# Side-chain swaps in a minibinder against FlgN

The target was the FlgN protein from Synergistales.

Target sequence: MQVNVDDILDLAKKEKGLYENLLALVEEEMKYAREGNASALMDVLRRKQEIISRQEILLERWEELASAMGVKSSRETVEFWDILSSKLGEKGYQEVIGAVIEIREKAAETLRKETEVQKELEAHLEKLRSNLLKLNDGMRAFKAYTK

Starting binder sequence: MRRRRRFRRRRRRRRRRRRGLTLEELFEAIKKKMREVREQLEAVTRKVKSSPDDPAVLDAIWRAFKAVFELREEVLEL

The two are predicted to dock like this:
Amino acid sequence: MQVNVDDILDLAKKEKGLYENLLALVEEEMKYAREGNASALMDVLRRKQEIISRQEILLERWEELASAMGVKSSRETVEFWDILSSKLGEKGYQEVIGAVIEIREKAAETLRKETEVQKELEAHLEKLRSNLLKLNDGMRAFKAYTK
Amino acid sequence: MRRRRRFRRRRRRRRRRRRGLTLEELFEAIKKKMREVREQLEAVTRKVKSSPDDPAVLDAIWRAFKAVFELREEVLEL
């Protein structure tokens, strides 16, 4: 990957699109979690695996960018962005940062939805556990009654 | 290189699926893992709010998504 604005914008737009697709899956996941539809939840997980594979490819492109700039650190560091800024110039850097902010906004939105799904699934697990404990108590009482 | 522990002793760590777990043991294991993942989600959420300019935020979010995915894959195999 070369160090230029157009290639980096393309990379950022692909990553934003990935989070848009992930958000749609998380919204489906919430629906199926509320319905208790385990089969549909498994299908969502298979589709999420494809998204994870695509993100790994995109992250490799970000690592190639770091290598092309001679930076040993990843995009998680201030150093990476400082060097990128110096190579692109102010206008080019501002375009890239705007696109990265868009990724972050979509990722944060998806994070909030994923957290809601996690809470929904925890509640269902507790209901299942509680119901099974009641069934066990009834079986124990039944056995004691019959000897 | 990290110091190597006796590798053979632990190689049956396997895929976590263990025959013979009681239903209660399965629920407690799942419950513990769900709490750990929720704590990670909450920690990342706090980082997003408190450090809006931190370049590490996006990758922290991604790692949280992977942790959630791995947990749910494990739970639904049960």
């Amino acid at each position: 990957m070369q160090v230029n604005v157009d290639d980096i914008l393309d990379l950022a737009k692909k990553e934003k699109g990935l989070y848009e697709n992930l958000l749609a899956l998380v919204e489906e996941e919430m629906k199926y979690a509320r319905e208790g539809n385990a089969s549909a939840l498994m299908d969502v997980l298979r589709r999420k695996q494809e998204i994870i594979s695509r993100q790994e490819i995109l992250l490799e492109r970000w690592e190639e960018l770091a290598s092309a700039m001679g930076v040993k650190s990843s995009r998680e560091t201030v150093e990476f962005w400082d060097i990128l800024s110096s190579k692109l110039g102010e206008k080019g850097y501002q375009e890239v940062i705007g696109a990265v902010i868009e990724i972050r906004e979509k990722a944060a939105e998806t994070l909030r939805k994923e957290t809601e799904v996690q809470k929904e699934l925890e509640a269902h697990l507790e209901k299942l556990r509680s119901n099974l404990l009641k069934l066990n108590d009834g079986m124990r009482a039944f056995k004691a009654y019959t000897k | 290189m990290r110091r190597r522990r006796r590798f053979r002793r632990r190689r049956r760590r396997r895929r976590r699926r263990r025959r013979g777990l009681t239903l209660e043991e399965l629920f407690e294991a799942i419950k513990k893992k769900m709490r750990e993942v929720r704590e990670q989600l909450e920690a990342v959420t706090r980082k997003v709010k408190s450090s809006p300019d931190d370049p590490a935020v996006l990758d922290a979010i991604w790692r949280a998504f992977k942790a959630v995915f791995e947990l749910r894959e494990e739970v639904l195999e049960l």

Every structure here was computed, and every statement about binding was inferred from those predictions, with nothing measured.

## Variant 1

Swapping the binder's methionine 34 to alanine in helix 2 and arginine 72 to glutamine in helix 3 increased predicted affinity over the starting design. Arg72 had formed salt bridges with target Glu29 and Glu114, but lay near the target's positive Lys48. Neutral Gln72 hydrogen-bonded to all three and still rested against target Leu45, which plausibly relieved repulsion while keeping polar partners.

Ala34 gave up most of methionine's packing against target Leu121 and Glu122. The two effects could not be separated, and both swaps entered the template, the running best on which the next variant was built.

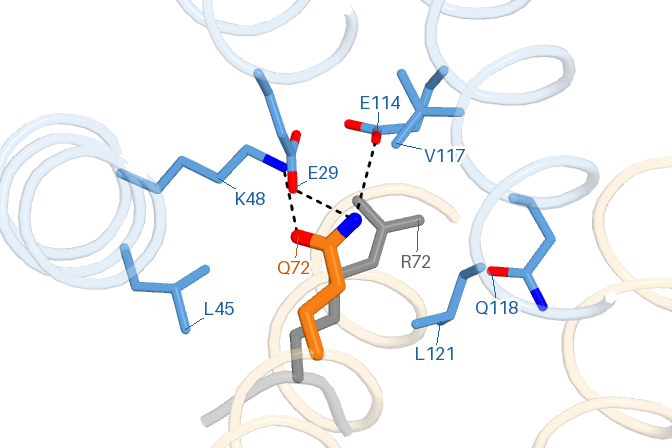
Arginine 72 to glutamine near target Glu29, Lys48 and Glu114, with the old side chain gray, the new one orange and target residues blue. Dashes in these pictures mark polar contacts in a single prediction; the text follows the consensus of the predictions, so the two can differ.

## Variant 2

Arginine 63 to aspartate and leucine 76 to alanine, both in helix 3, left predicted binding about the same. Asp63 replaced a salt bridge to target Glu76 with a meeting of like charges. Leu76 had covered target Leu41, Met42 and Leu45, whereas alanine reached only Met42. Both changes looked costly, so the even result suggested that neither original contact was essential. The template stayed as it was.

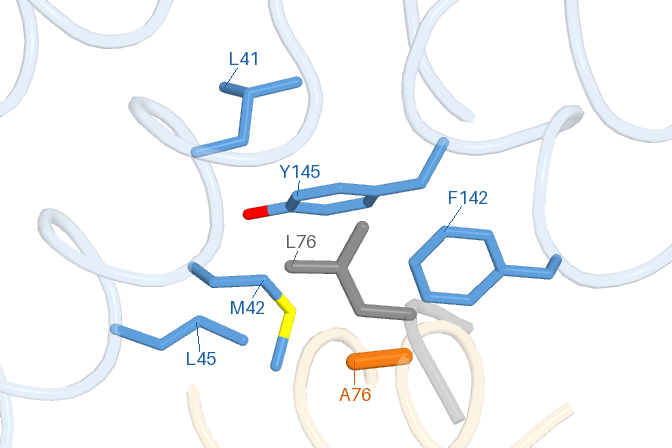
Leucine 76 to alanine, beside target Leu41, Met42 and Leu45.

## Variant 3

With proline 52 to aspartate in the loop and phenylalanine 69 to tyrosine in helix 3, the binder was predicted to bind far more weakly. Phe69 had nestled among target Leu45, Lys48, Gln49 and Ile52. Tyr69 found no lasting partner, and the binder shifted on the target. Position 52 only grazed target Arg104 in either form. Burying the added hydroxyl may have been costly, although losing proline could also have loosened the loop. Neither swap was kept.

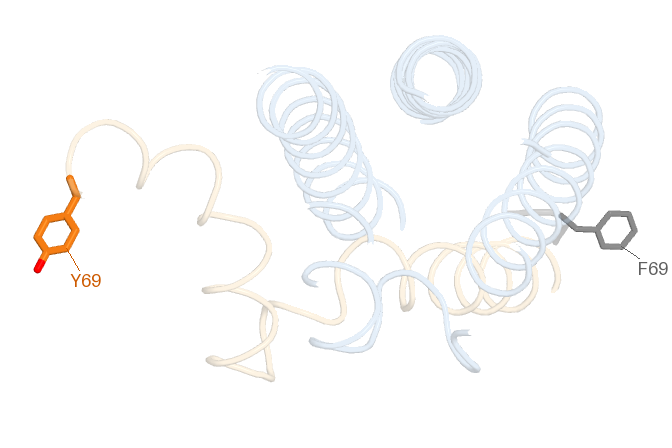
Phenylalanine 69 to tyrosine, with the old binder laid onto the new pose and no target residue near enough to draw.

## Variant 4

Phenylalanine 27 to leucine in helix 2, together with phenylalanine 65 to leucine in helix 3, came out ahead in the prediction. In the template, Phe27 had leaned only on target Arg129, while Leu27 also reached Leu128 and Leu132. Leu65 kept target Tyr19, Thr110 and Glu114 but let go of Leu22 and Leu111, and binder Ile61 gained target Ala108.

Leucine may have fitted between the helices more easily than a rigid ring, though either position could have supplied the gain. Both swaps joined the template.

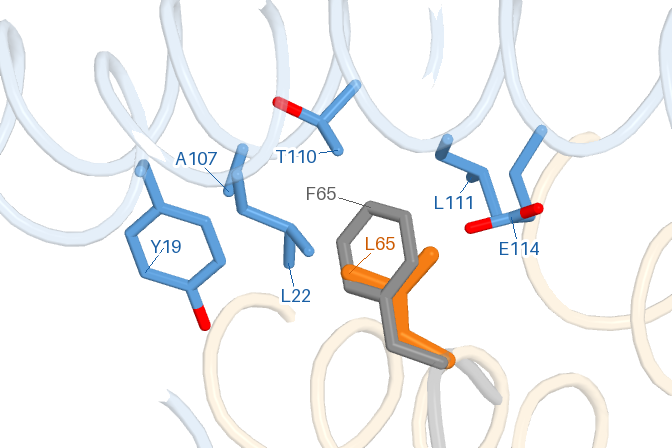
Phenylalanine 65 to leucine, among target Tyr19, Leu22, Thr110, Leu111 and Glu114.

## Variant 5

Predicted affinity decreased with leucine 23 to phenylalanine in helix 2 and glutamine 72 to glycine. Phe23 added target Leu128 to the existing contact with Leu132. Gly72, having no side chain, lost the hydrogen bonds to target Glu29, Lys48 and Glu114 and scarcely reached Leu45. Glycine also tends to destabilize helices, making it the likelier cause. The pair was dropped.

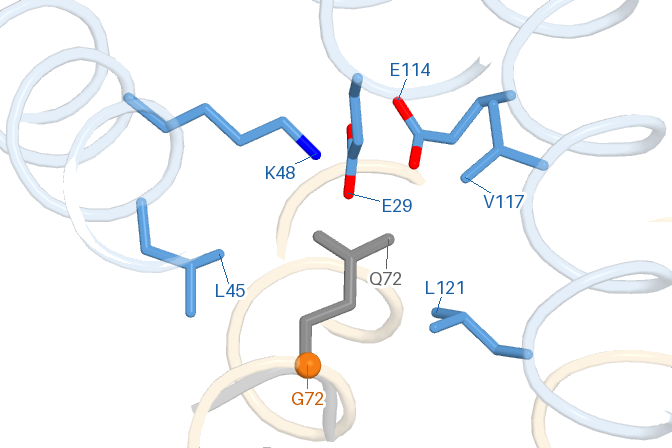
Glutamine 72 to glycine, facing target Glu29, Leu45, Lys48 and Glu114.

## Variant 6

Lysine 31 to leucine in helix 2 and glutamine 72 to leucine came out level with the template in the prediction and were not adopted. Leu31 lost the salt bridge to target Glu126 but lay against Leu125, Glu126 and Arg129. Leu72 gave up glutamine's hydrogen bonds and touched target Leu45 and Leu121. Those bonds therefore seemed replaceable, perhaps because a nonpolar side chain of similar size could compensate through packing.

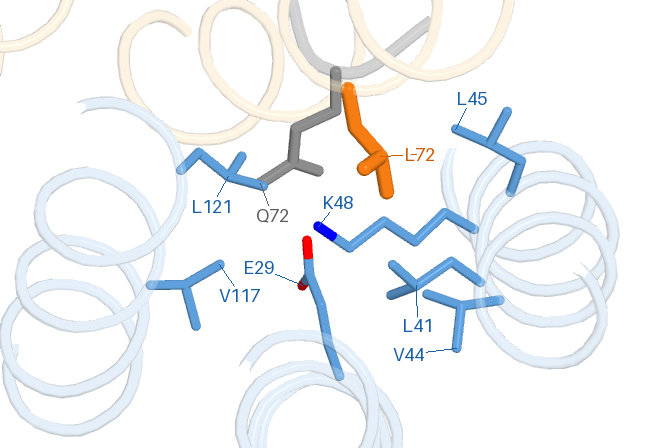
Glutamine 72 to leucine, near target Glu29, Leu45, Lys48 and Leu121.

## Variant 7

The variant carrying lysine 66 to alanine and glutamine 72 to phenylalanine, both in helix 3, was predicted to bind far worse. Lys66 had only brushed target Glu56, so alanine removed little. Phe72 reached target Leu41, Leu45 and Leu121 but lost glutamine's hydrogen bonds, and the backbone hydrogen bond from binder Ala34 to target Gln118 disappeared. Since leucine had been tolerated at 72, the ring's bulk was a likelier problem than its nonpolar character. Both swaps were discarded.

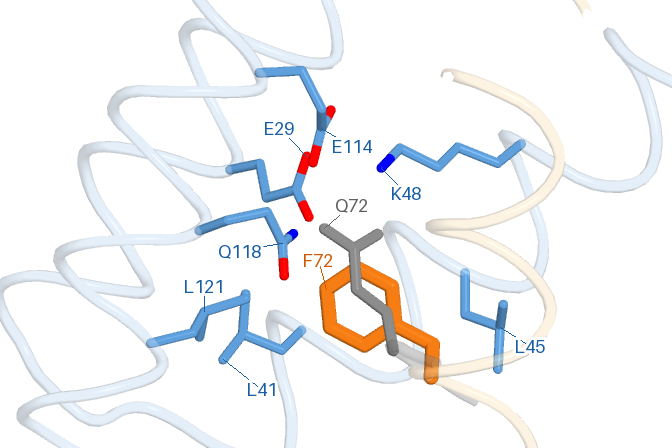
Glutamine 72 to phenylalanine, with target Leu41, Leu45, Gln118 and Leu121.

## Variant 8

Aspartate 53 to lysine in the loop and glutamate 73 to isoleucine in helix 3 made no appreciable difference to predicted affinity. Position 53 hardly met target Arg104 with either charge, and Ile73 firmed up a glancing contact with target Leu45. Both positions appeared to lie at the rim of the interface, and the template was retained.

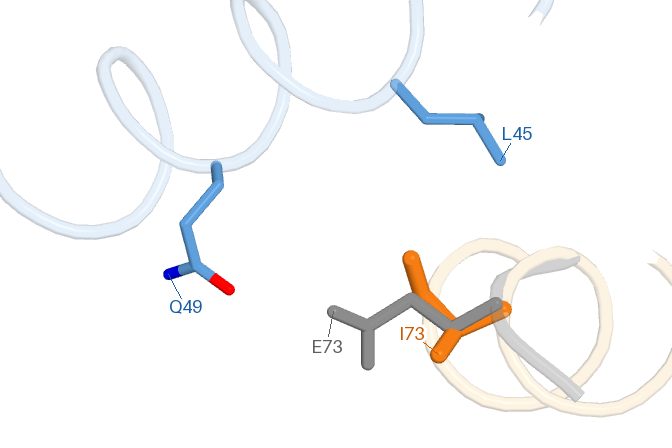
Glutamate 73 to isoleucine, beside target Leu45 and Gln49.

## Variant 9

Predicted binding held steady after glutamate 28 to methionine and lysine 31 to arginine in helix 2. Met28 lost the salt bridge to target Arg129 and found no replacement. Arg31 behaved like lysine, pairing with target Glu126 and lying along Leu125 and Arg129. The lost bridge may have been worth little, as is common where water competes for charged groups. Neither swap was carried forward.

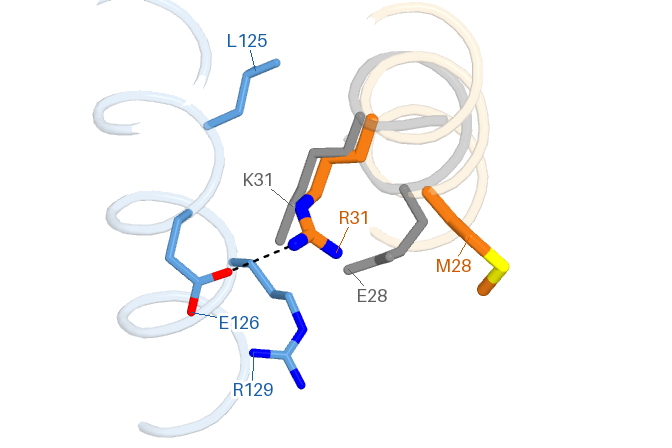
Lysine 31 to arginine and glutamate 28 to methionine, near target Leu125, Glu126 and Arg129.

## Variant 10

With arginine 63 to asparagine and leucine 76 to tyrosine, the binder was predicted to bind about as well as the template, which stayed in place. Asn63 lost the salt bridge to target Glu76. Tyr76 kept target Leu41 and Leu45, left Met42 and hydrogen-bonded to Glu29. Gains and losses may have cancelled, but together with variant 2 this suggested two permissive positions.

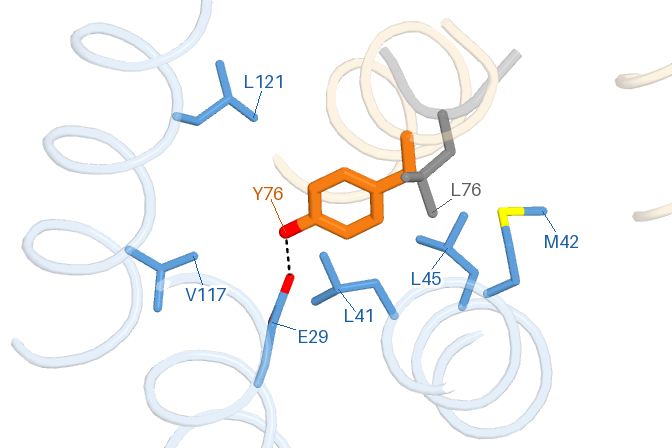
Leucine 76 to tyrosine, among target Glu29, Leu41, Met42 and Leu45.

## Variant 11

Glutamate 28 to arginine and lysine 66 to methionine left predicted affinity essentially unchanged. Arg28 made no stable contact, so the bridge to target Arg129 was again lost without an evident penalty. Met66 settled against target Ile52, a suitable nonpolar partner, but the pair brought no net benefit and was set aside.

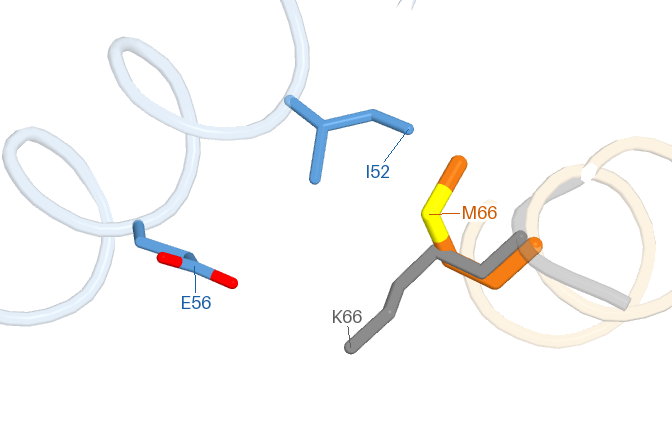
Lysine 66 to methionine, near target Ile52 and Glu56.

## Variant 12

Proline 55 to tyrosine in the loop and alanine 64 to valine in helix 3 tied with the template in the prediction. Pro55 had sat against target Glu76, Thr77, Val78 and Trp81. Tyrosine kept all but Thr77 and added a hydrogen bond to target Tyr93, so this patch seemed able to accommodate a larger residue. Val64, like alanine, merely skimmed target Leu111. The template did not change.

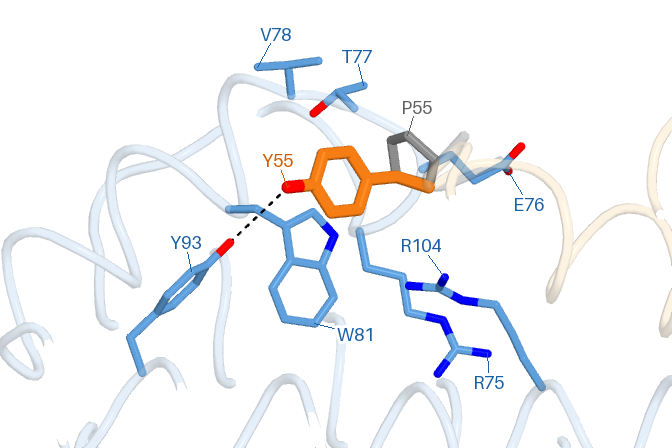
Proline 55 to tyrosine, with target Glu76, Val78, Trp81 and Tyr93.

## Variant 13

Predicted affinity fell sharply with alanine 64 to proline and leucine 76 to valine, and both were dropped. Val76 retained target Met42 and Leu45, while position 64 still hardly reached target Leu111. Proline lacks the backbone NH that a helix uses for hydrogen bonding, so it may have distorted helix 3. In keeping with that reading, binder Pro55 lost target Glu76 and Thr77, and even alanine had been tolerated at 76.

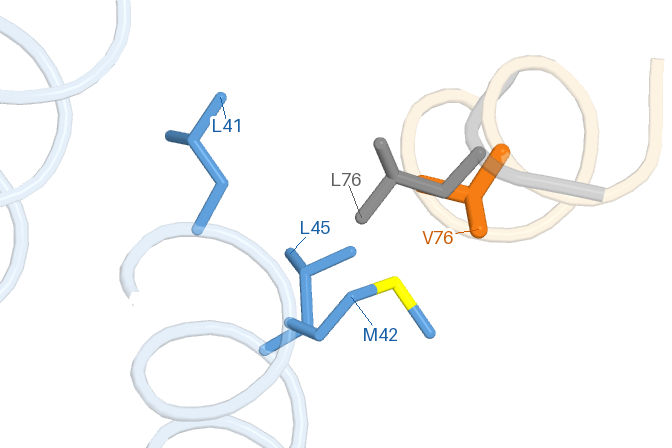
Leucine 76 to valine, beside target Leu41, Met42 and Leu45.

## Variant 14

Aspartate 53 to glutamate and leucine 76 to glutamine were predicted to bind neither better nor worse, leaving the template in place. Glu53 remained at the fringe of target Arg104. Gln76 lost target Leu41 but kept Met42 and Leu45, just as valine had, which further implicated proline in the previous result.

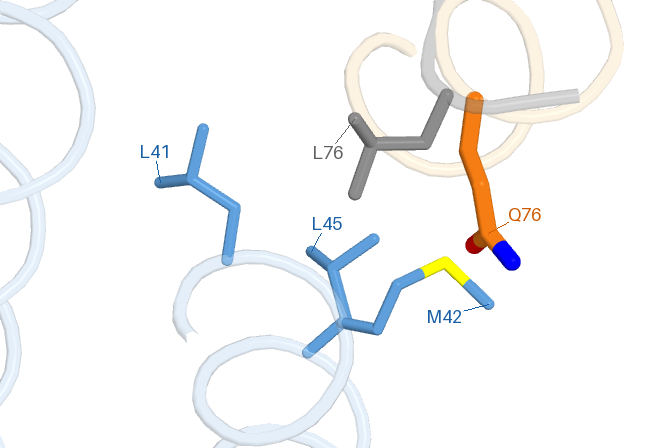
Leucine 76 to glutamine, facing target Leu41, Met42 and Leu45.

## Variant 15

Arginine 38 to lysine in helix 2 and alanine 56 to tyrosine in helix 3 came out behind in the prediction. Arg38 had stretched along target Gln118 and Lys119 and formed a salt bridge with Glu122. Lysine carried the same charge yet held none of these contacts. Tyr56 spread over target Glu76, Thr77, Val78 and Trp81, the patch used by binder Pro55. Either the loss of arginine's reach or crowding near the loop could have been responsible, and neither swap was kept.

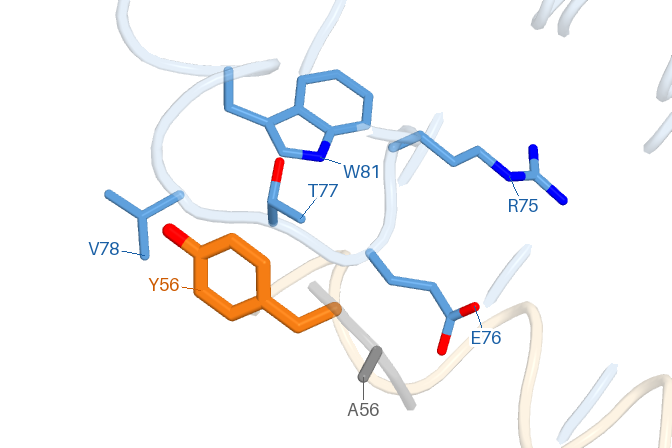
Alanine 56 to tyrosine, near target Glu76, Thr77, Val78 and Trp81.

## Variant 16

After leucine 27 to tyrosine and leucine 65 to lysine, the binder was predicted to bind more weakly. Tyr27 touched target Leu125 and hydrogen-bonded to Glu126 but abandoned Leu128 and Leu132. Lys65 gained target Leu22 and a salt bridge to Glu114 while losing Tyr19 and Thr110. The new polar bonds may not have repaid the cost of taking polar groups out of water and into largely nonpolar surroundings. The template kept both leucines.

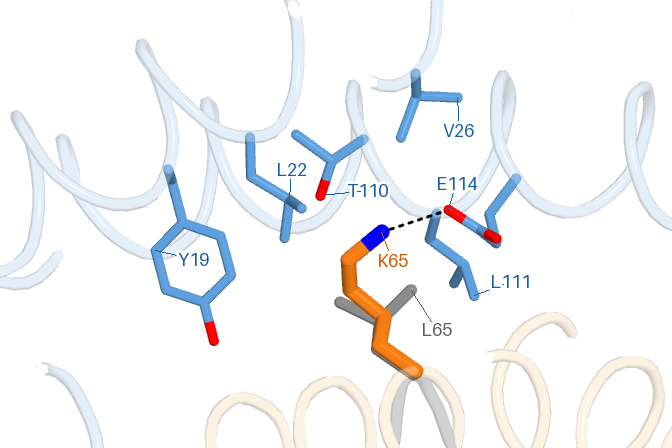
Leucine 65 to lysine, among target Tyr19, Leu22, Thr110 and Glu114.

## Variant 17

Isoleucine 30 to valine in helix 2 and leucine 71 to phenylalanine in helix 3 lowered predicted affinity. Val30 still met target Leu125, but Phe71 lost leucine's contact with target Leu121 and only grazed Gln118. Binder Ala34 also lost its backbone hydrogen bond to target Gln118. The ring may have fitted poorly, though a cost from the smaller valine could not be excluded. The pair was discarded.

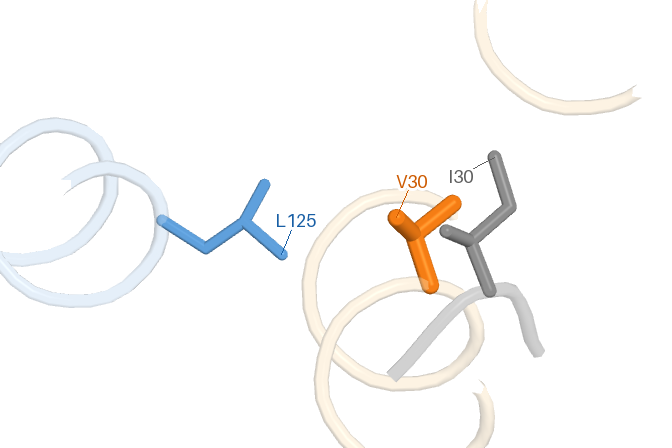
Isoleucine 30 to valine, beside target Leu125.

## Variant 18

Predicted binding was much the same with proline 55 to threonine and, in helix 3, valine 68 to alanine. Thr55 kept target Trp81 and hydrogen-bonded to the backbone of Glu76, perhaps offsetting its reduced packing. Ala68 still reached target Glu114, as valine had. Neither swap was adopted.

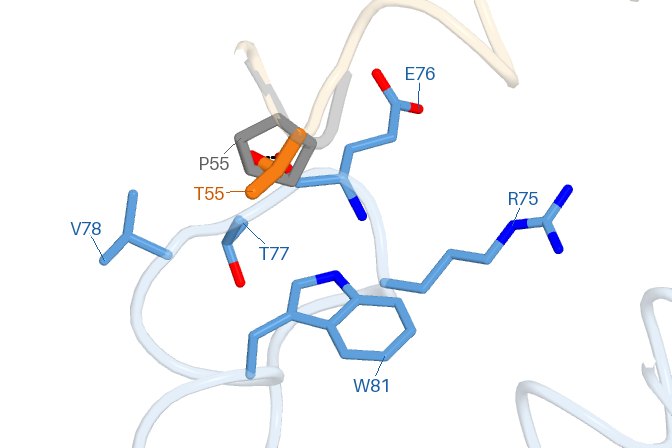
Proline 55 to threonine, with target Glu76, Thr77, Val78 and Trp81.

## Variant 19

Valine 44 to serine in helix 2 and alanine 64 to tyrosine came out far behind in the prediction and were dropped. Both original residues had lightly touched target Leu111, and neither replacement held a contact. Such small losses did not explain so large a decline. The swaps may have disturbed packing between the binder's own helices, which would fit the loss of contacts from binder Lys31 to target Arg129 and from binder Ala34 to target Gln118.

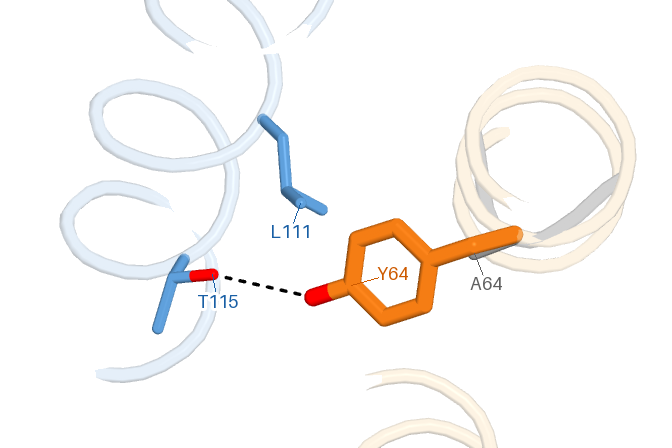
Alanine 64 to tyrosine, near target Leu111 and Thr115.

## What the predictions favored

The best design overall was variant 4, which was predicted to bind more tightly than the start and had a confidently modelled interface. It carried phenylalanine 27 to leucine, methionine 34 to alanine, phenylalanine 65 to leucine and arginine 72 to glutamine.

Final binder sequence: MRRRRRFRRRRRRRRRRRRGLTLEELLEAIKKKAREVREQLEAVTRKVKSSPDDPAVLDAIWRALKAVFELQEEVLEL

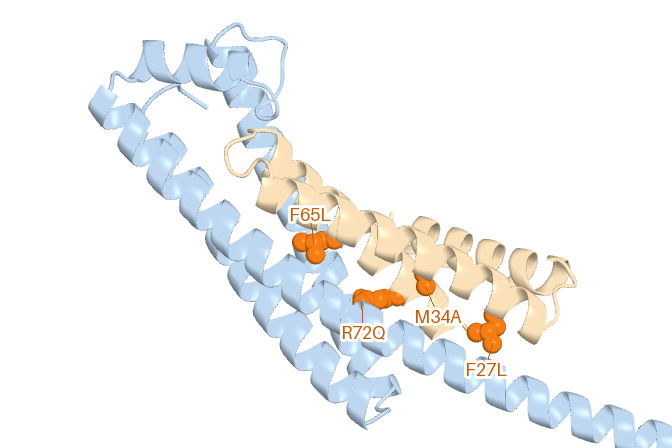
The whole final complex, with the target pale blue, the binder pale orange and the side chains that differ from the start as orange spheres.

Because swaps came in pairs, preferences at single positions remained inferences. On binder helix 3, the predictions favored leucine at 65 against target Tyr19 and Thr110, and phenylalanine at 69 against target Leu45 and Ile52. Position 72 suited a medium-sized neutral residue, with glutamine linking target Glu29, Lys48 and Glu114, and leucine also tolerated. Binder Leu58, Ile61 and Trp62 supplied further packing and Asp59 paired with target Arg75, though none of these was varied.

On helix 2, the favored arrangement had leucine at 27 against target Leu128 and Leu132, alanine at 34 beside target Gln118, and arginine at 38 reaching target Glu122. Binder positions 28, 31, 53, 55, 63, 68, 73 and 76 each accepted substitutions without a net predicted gain.

The predictions disfavored variants with glycine or phenylalanine at 72, tyrosine at 27, 56 or 69, lysine at 38 or 65, phenylalanine at 71, serine at 44, or proline or tyrosine at 64. Overall, they favored intact helices and side chains sized to their sites over added bulk or extra salt bridges.